Side-chain swaps in a minibinder against a Fido domain protein

The binder covered a largely helical surface of a Fido domain-containing protein from the Bacteroidota/Chlorobiota group. Aromatic and aliphatic side chains lay there among arginines and lysines, beside a short strand and loop. All structures and outcomes were computed, and none was tested by experiment.

Target sequence: MIDLQIVEEYHNALIDQFGGNKGVRDIAGLEAALARPYMTFDQQDLYPTAIDKAAAVFESVIINHPFVDGNKRVAYLLLRLTLRDAHITMLASQIEKYDMAVSASMGHINFDQIKAWITQHSIKTQ

Starting binder, 85 residues: MLSKKDKRFLKHIERFFGDNGAFFEDVYSEIKKKFRKLDGENPDSREKLANSAINDFEEEAKKHGVPPEDVQKFFVLLLIFFVVF

Predicted starting complex, target first:
């Protein structure tokens, strides 16, 4: 599970690069978003694959909106970090990534559509 | 000459890596050359280039005793500065 303190440091660096305000406005929402990919039911992973986990953390950060600013960008960052351990990288343009994140934040695409987007725009690397 | 972007990146290297900062500053210098060629021309290559760059340096990081968590932090900095939209 991704460490909360480290994610806050990543967010600070992201705000330094892109502008906006630092800070966590909902710490419980952040903790919940980071925990979601590792949830189980009846001792089975609810999100068994790396793509499942990446979609889960991405959606939860978007929905829970735990930071003052930069939630879409942090959500994408955590998606990418989640995929790295499975040797999966993205093949998506800046516009494609932006449009997906905006669509998710507006409620126009759901969890399954986020997973499909990741699958369609990713490749397993060595 | 260091750009404002370079100064911000190096500031984060200093904050994140302590004793391993010099190693990652050298890695950053090599990676910056690769990204300079692609800036603005092929957005899809940023994702591939960041992944390729970190893979190239993982073996060298092991030889220098750099912990896996520091390699991950460096990858995140690459994503923030070169890949995130």
């Amino acid at each position: 599970m991704i460490d909360l303190q480290i994610v806050e440091e990543y967010h600070n660096a992201l705000i330094d690069q892109f502008g906006g305000n630092k800070g966590v406005r909902d710490i419980a929402g952040l903790e919940a978003a980071l925990a979601r990919p590792y949830m189980t039911f009846d001792q089975q992973d609810l999100y068994p694959t790396a793509i499942d986990k990446a979609a889960a953390v991405f959606e939860s950060v978007i929905i829970n909106h735990p930071f003052v600013d930069g939630n879409k960008r942090v959500a994408y960052l955590l998606l990418r970090l989640t995929l790295r351990d499975a040797h999966i990288t993205m093949l998506a343009s800046q516009i494609e990534k932006y449009d997906m994140a905006v669509s998710a934040s507006m409620g126009h695409i759901n969890f399954d559509q986020i997973k499909a987007w990741i699958t369609q725009h990713s490749i397993k690397t060595q | 000459m260091l750009s404002k972007k370079d100064k911000r990146f190096l500031k984060h290297i200093e904050r994140f890596f302590g004793d391993n900062g010099a190693f990652f500053e050298d890695v950053y210098s090599e990676i910056k050359k690769k990204f300079r060629k692609l800036d603005g021309e092929n957005p899809d290559s940023r994702e591939k280039l960041a992944n390729s760059a970190i893979n190239d340096f993982e073996e060298e990081a092991k030889k220098h005793g750099v912990p896996p968590e520091d390699v991950q932090k460096f990858f995140v900095l690459l994503l923030i500065f070169f890949v995130v939209f």

1. The first mutant combined F16L and F85Y. The binder's first-helix Phe16 lay against the target's Glu9 and Tyr10, and its terminal Phe85 sat among the target's Lys72, Arg73, Tyr76, Lys97, Tyr98 and Ala101. Predicted binding was reduced. Leu16 only grazed the target's Glu9, whereas Tyr85 kept most of its neighbours. Lost aromatic packing at position 16 was a plausible cause, though the swaps were not separated.

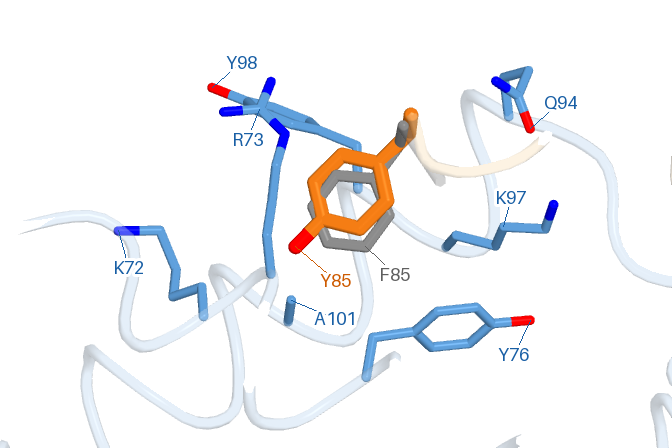
F85Y near the target's Arg73, Tyr76 and Tyr98, with the old side chain gray, the new one orange and target residues blue. The close-ups each come from a single predicted structure, whose polar contacts are dashed; the text follows the consensus of the predictions, so the two can differ.

2. K73I replaced a fourth-helix lysine that rested on the target's Tyr10. The modelled interaction became much weaker, and the binder could not be placed reliably. Lysine's length and charge may both have mattered, but its lone contact did not explain so large an effect.

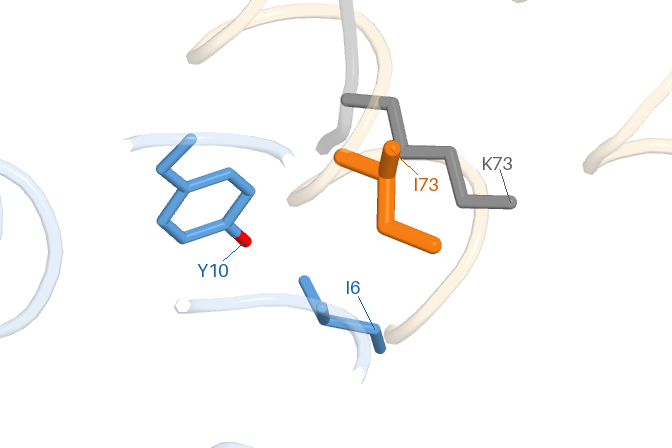
K73I beside the target's Ile6 and Tyr10.

3. R8K changed a first-helix arginine that hydrogen-bonded to the target's Gln17. Predicted binding was essentially unchanged, and the swap was not kept. Lys8 bonded instead to the backbone of the target's Asp16, suggesting that either long, basic side chain could serve here.

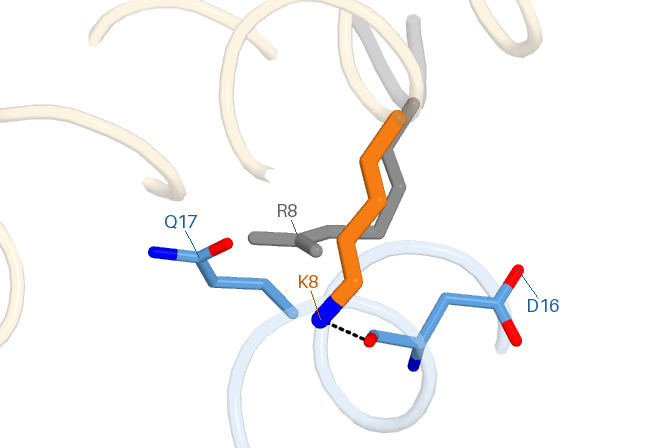
R8K with the target's Asp16 and Gln17.

4. I80F altered a fourth-helix isoleucine nestled among the target's Ala13, Leu14, Gln17 and Leu77. By the model, this mutant was far less likely to bind. No dependable complex emerged, perhaps because the ring could not fit a hollow suited to isoleucine.

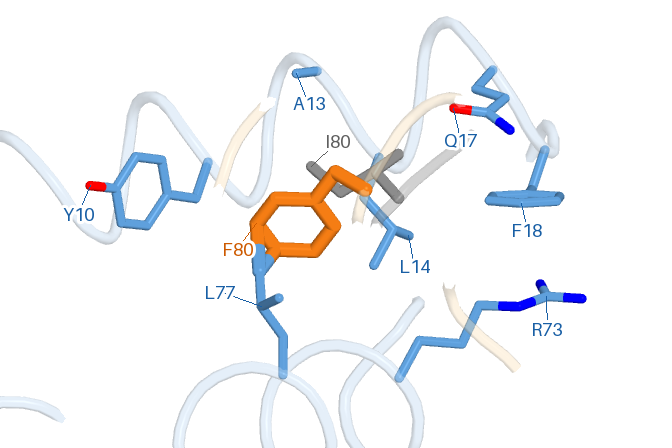
I80F among the target's Ala13, Leu14, Gln17 and Leu77.

5. E47L was paired with F85R. The binder's third-helix Glu47 formed salt bridges with the target's Arg80 and Lys97 and a hydrogen bond with its Tyr76, while binder Phe85 filled the aromatic-lined site. The pair was predicted to diminish binding. Leu47 had no charge to sustain the bridges, and Arg85 lost the packing against the target's tyrosines. Either loss could have been responsible.

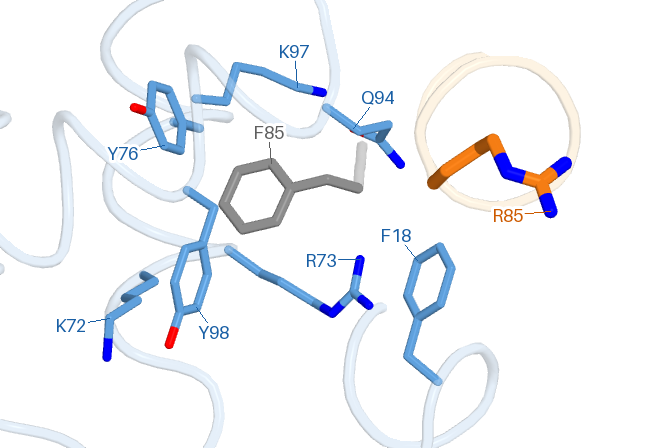
F85R near the target's Arg73, Tyr76, Gln94 and Tyr98.

6. F16K and I80Y changed the binder's ring on the target's Glu9 and Tyr10, and its isoleucine beside the target's Leu14 and Leu77. Predicted binding fell sharply, leaving the binder's position uncertain. Crowding by Tyr80 would agree with the phenylalanine result, although Lys16 may have contributed.

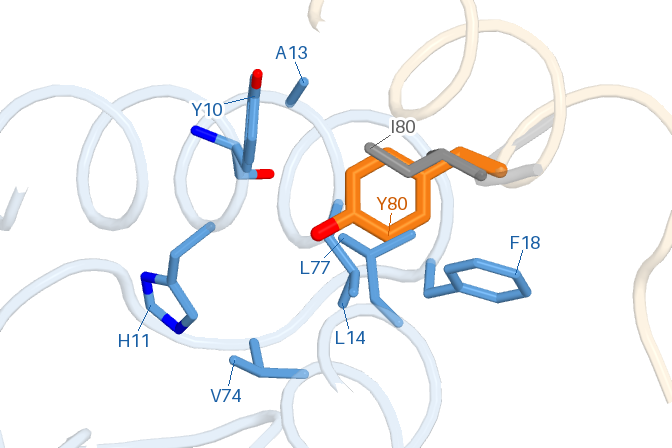
I80Y, laid onto the earlier design's pose, near the target's Tyr10, Leu14 and Leu77.

7. F75R replaced a fourth-helix ring that leaned on the target's Arg84. The modelled interaction weakened greatly. Arg75 scarcely reached that residue, and the binder's Glu47 lost its hydrogen bond to the target's Tyr76. A ring can stack against arginine, whereas another positive charge was probably repelled.

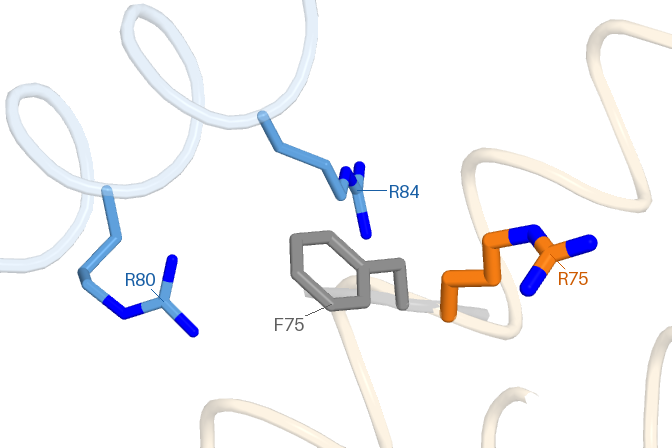
F75R beside the target's Arg80 and Arg84.

8. I80V and F85D changed the binder residues in the hollow by the target's Leu14 and the site by its Tyr76 and Tyr98. The model made this mutant much less likely to bind. Val80 no longer reached the target's Leu77, and Asp85 kept its backbone hydrogen bond to the target's Arg73 but lost the aromatic contacts. Both sites were probably underfilled.

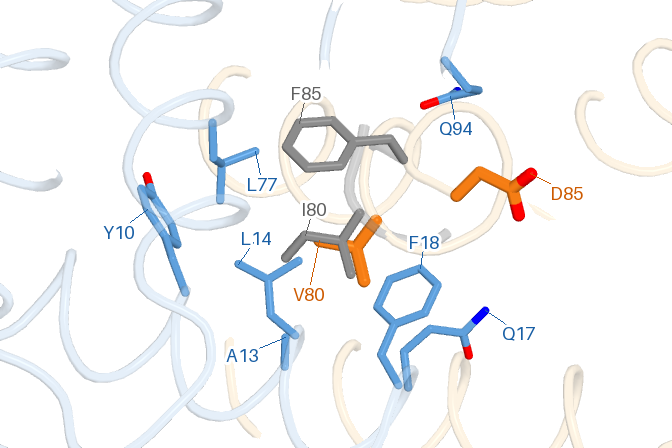
F85D and I80V with the target's Leu14, Phe18, Leu77 and Gln94.

9. R8S and N51F replaced the binder's arginine bonded to the target's Gln17 and its third-helix asparagine resting on the target's Thr89. Predicted binding declined. Ser8 seemed too short to keep the bond. Phe51 still met the threonine, but binder Glu47 lost contact with the target's Tyr76 and Met90. Neither swap could be singled out.

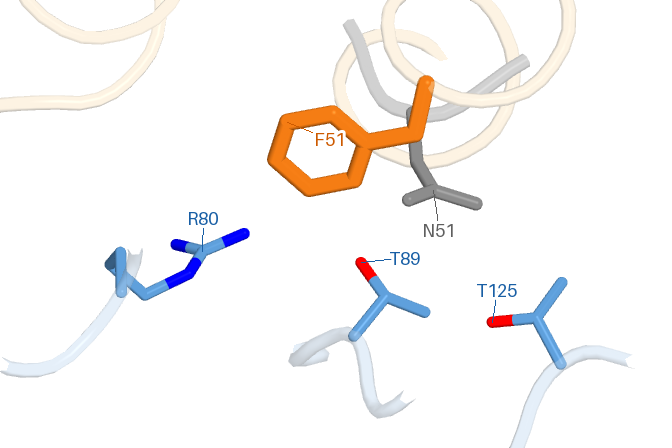
N51F near the target's Arg80, Thr89 and Thr125.

10. K73D reversed the charge of the binder's lysine on the target's Tyr10. It was predicted to diminish binding severely, and the model found no convincing arrangement. Like isoleucine, aspartate lacked lysine's reach and positive charge, though the importance of each remained unclear.

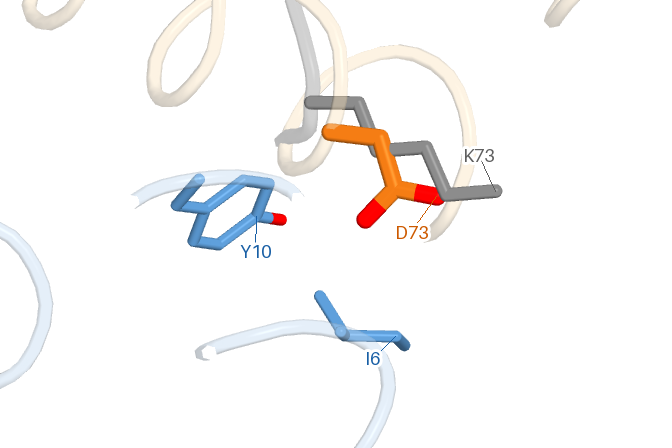
K73D, laid onto the earlier design's pose, beside the target's Ile6 and Tyr10.

11. K73M and I80D altered that same lysine and the isoleucine touching the target's Leu14 and Leu77. The modelled interaction was far weaker, with no reliable placement. Burying aspartate among leucines was probably costly, so this mutant could not show whether methionine alone could replace lysine.

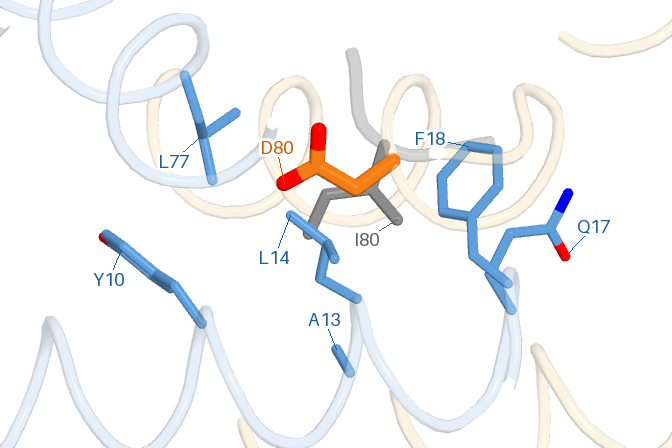
I80D, laid onto the earlier design's pose, among the target's Ala13, Leu14 and Leu77.

12. N51D put a negative charge on the binder position resting against the target's Thr89. This swap was predicted to boost binding, and the mutant became the best design so far. Asp51 formed salt bridges with the target's Arg80 and Arg84 and a hydrogen bond with its Thr89. The carboxylate apparently complemented this basic patch without adding bulk.

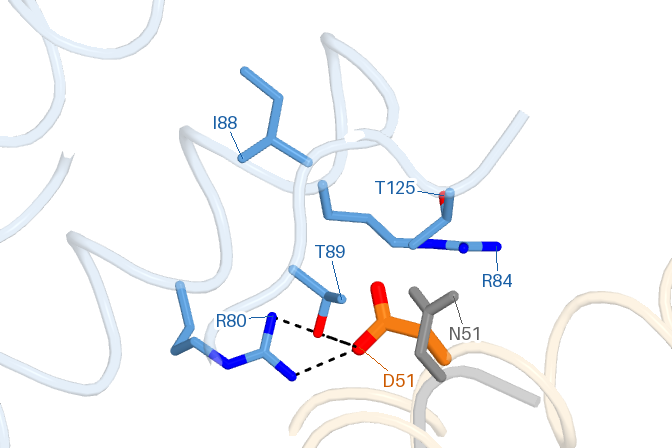
N51D with the target's Arg80, Arg84 and Thr89.

13. L79Y, made with N51D in place, enlarged a fourth-helix leucine touching the target's Leu77 and Arg80. Predicted binding was reduced. Tyr79 also reached the target's Leu81, but binder Asp51 lost its bridge to the target's Arg84, and binder Glu47 lost backbone hydrogen bonds. The ring may have disturbed this polar network.

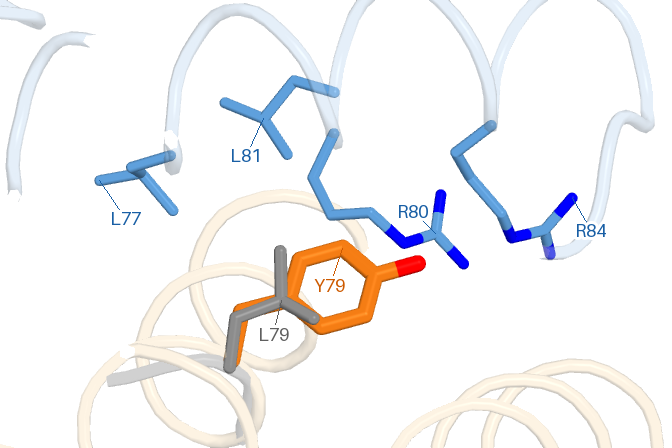
L79Y near the target's Leu77, Arg80, Leu81 and Arg84.

14. E47I and K73G replaced the binder's glutamate bridging the target's Arg80 and Lys97 and its lysine on the target's Tyr10. Binding became far less likely, by the model. Ile47 touched the arginine without any salt bridge, and Gly73 hardly met the tyrosine. Lost charge pairing and a helix loosened by glycine were both possible causes.

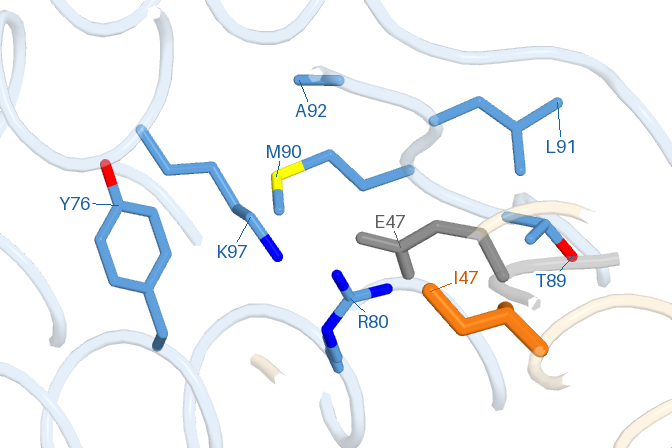
E47I with the target's Tyr76, Arg80, Met90 and Lys97.

15. R8F and N55Q changed binder residues that hydrogen-bonded to the target's Gln17 and Arg84, respectively. The modelled interaction got weaker. Phe8 lay against the target's Asp16, third-helix Gln55 found no lasting partner, and binder Asp51 lost its bridge to the target's Arg84. The missing polar bonds probably mattered, in unknown shares.

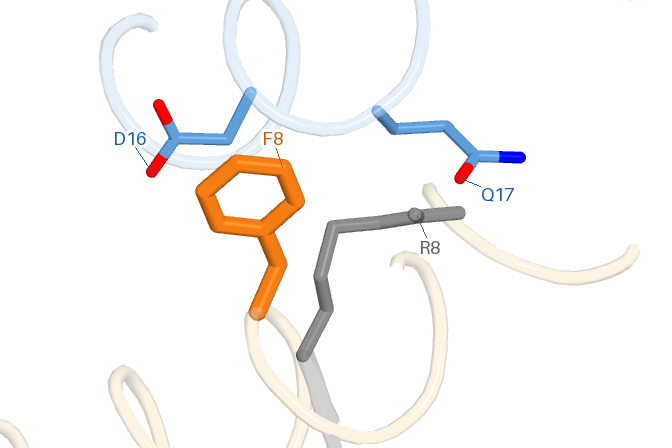
R8F beside the target's Asp16 and Gln17.

16. K48E and V76A altered a third-helix lysine touching the target's Leu91 and Ile123, and a fourth-helix valine touching its Tyr10, Leu77 and Leu81. Predicted binding improved, making this the best design so far. Glu48 stayed on the target's Leu91, and Ala76 on its Tyr10 and Leu81, while binder Ile80 newly reached that tyrosine. Alanine may have let the helix settle closer, and glutamate may have suited the basic surroundings, but neither was tried alone.

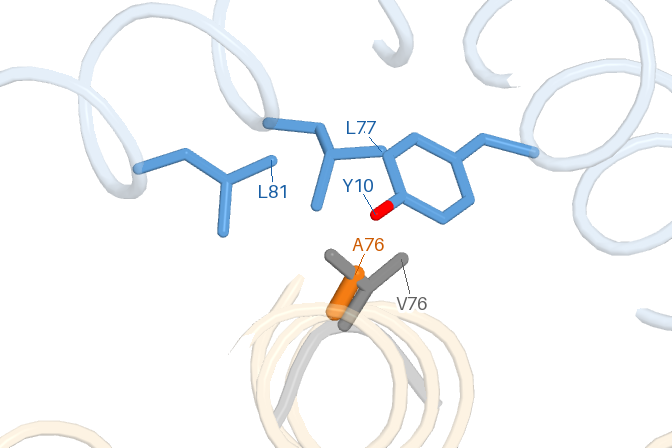
V76A with the target's Tyr10, Leu77 and Leu81.

17. K5M and E47T, added to that design, replaced a first-helix lysine that just brushed the target's Gln17 and the glutamate bonded to its Tyr76, Arg80 and Lys97. The mutant was less likely to bind, by the model. Met5 made no stable contact, and Thr47 kept only faint ones. As with leucine and isoleucine at position 47, the lost salt bridges offered a likely explanation.

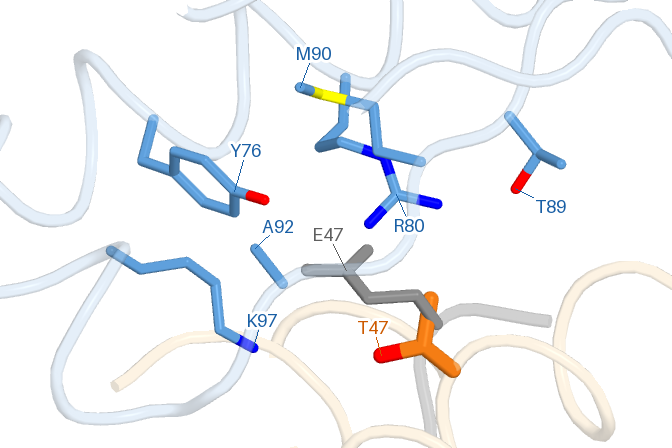
E47T near the target's Tyr76, Arg80, Met90 and Lys97.

The best design overall was mutant 16, carrying K48E, N51D and V76A. Its predicted binding was much better than that of the starting design, and its interface was modelled with confidence.

Final binder: MLSKKDKRFLKHIERFFGDNGAFFEDVYSEIKKKFRKLDGENPDSREELADSAINDFEEEAKKHGVPPEDVQKFFALLLIFFVVF

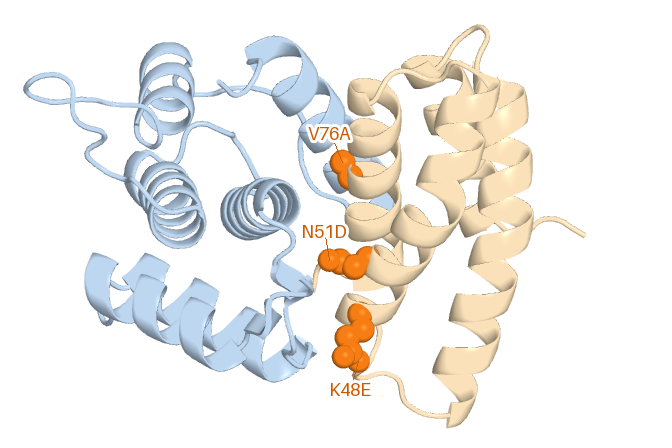
The final complex, with the target pale blue, the binder pale orange and side chains differing from the start as orange spheres.

The predictions favored a closely fitted hydrophobic helix flanked by acidic residues. On the binder, Ile80 suited the hollow by the target's Leu14 and Leu77, Leu79 lay alongside, and Phe75 covered the target's Arg84. Rings at binder positions 16 and 85 met the target's tyrosines, and a small residue fitted position 76, although this evidence came from paired swaps. The target's Arg80, Arg84 and Lys97 were matched by binder Glu47, Asp51, Asn55 and Glu58, with glutamate also accepted at 48. Binder position 8 took arginine or lysine, and every mutant lacking Lys73 was predicted to bind far more weakly. The predictions argued against rings at binder positions 79 and 80, positive charge at 75 and, less directly, charge at 80 or 85 and loss of the carboxylate at 47.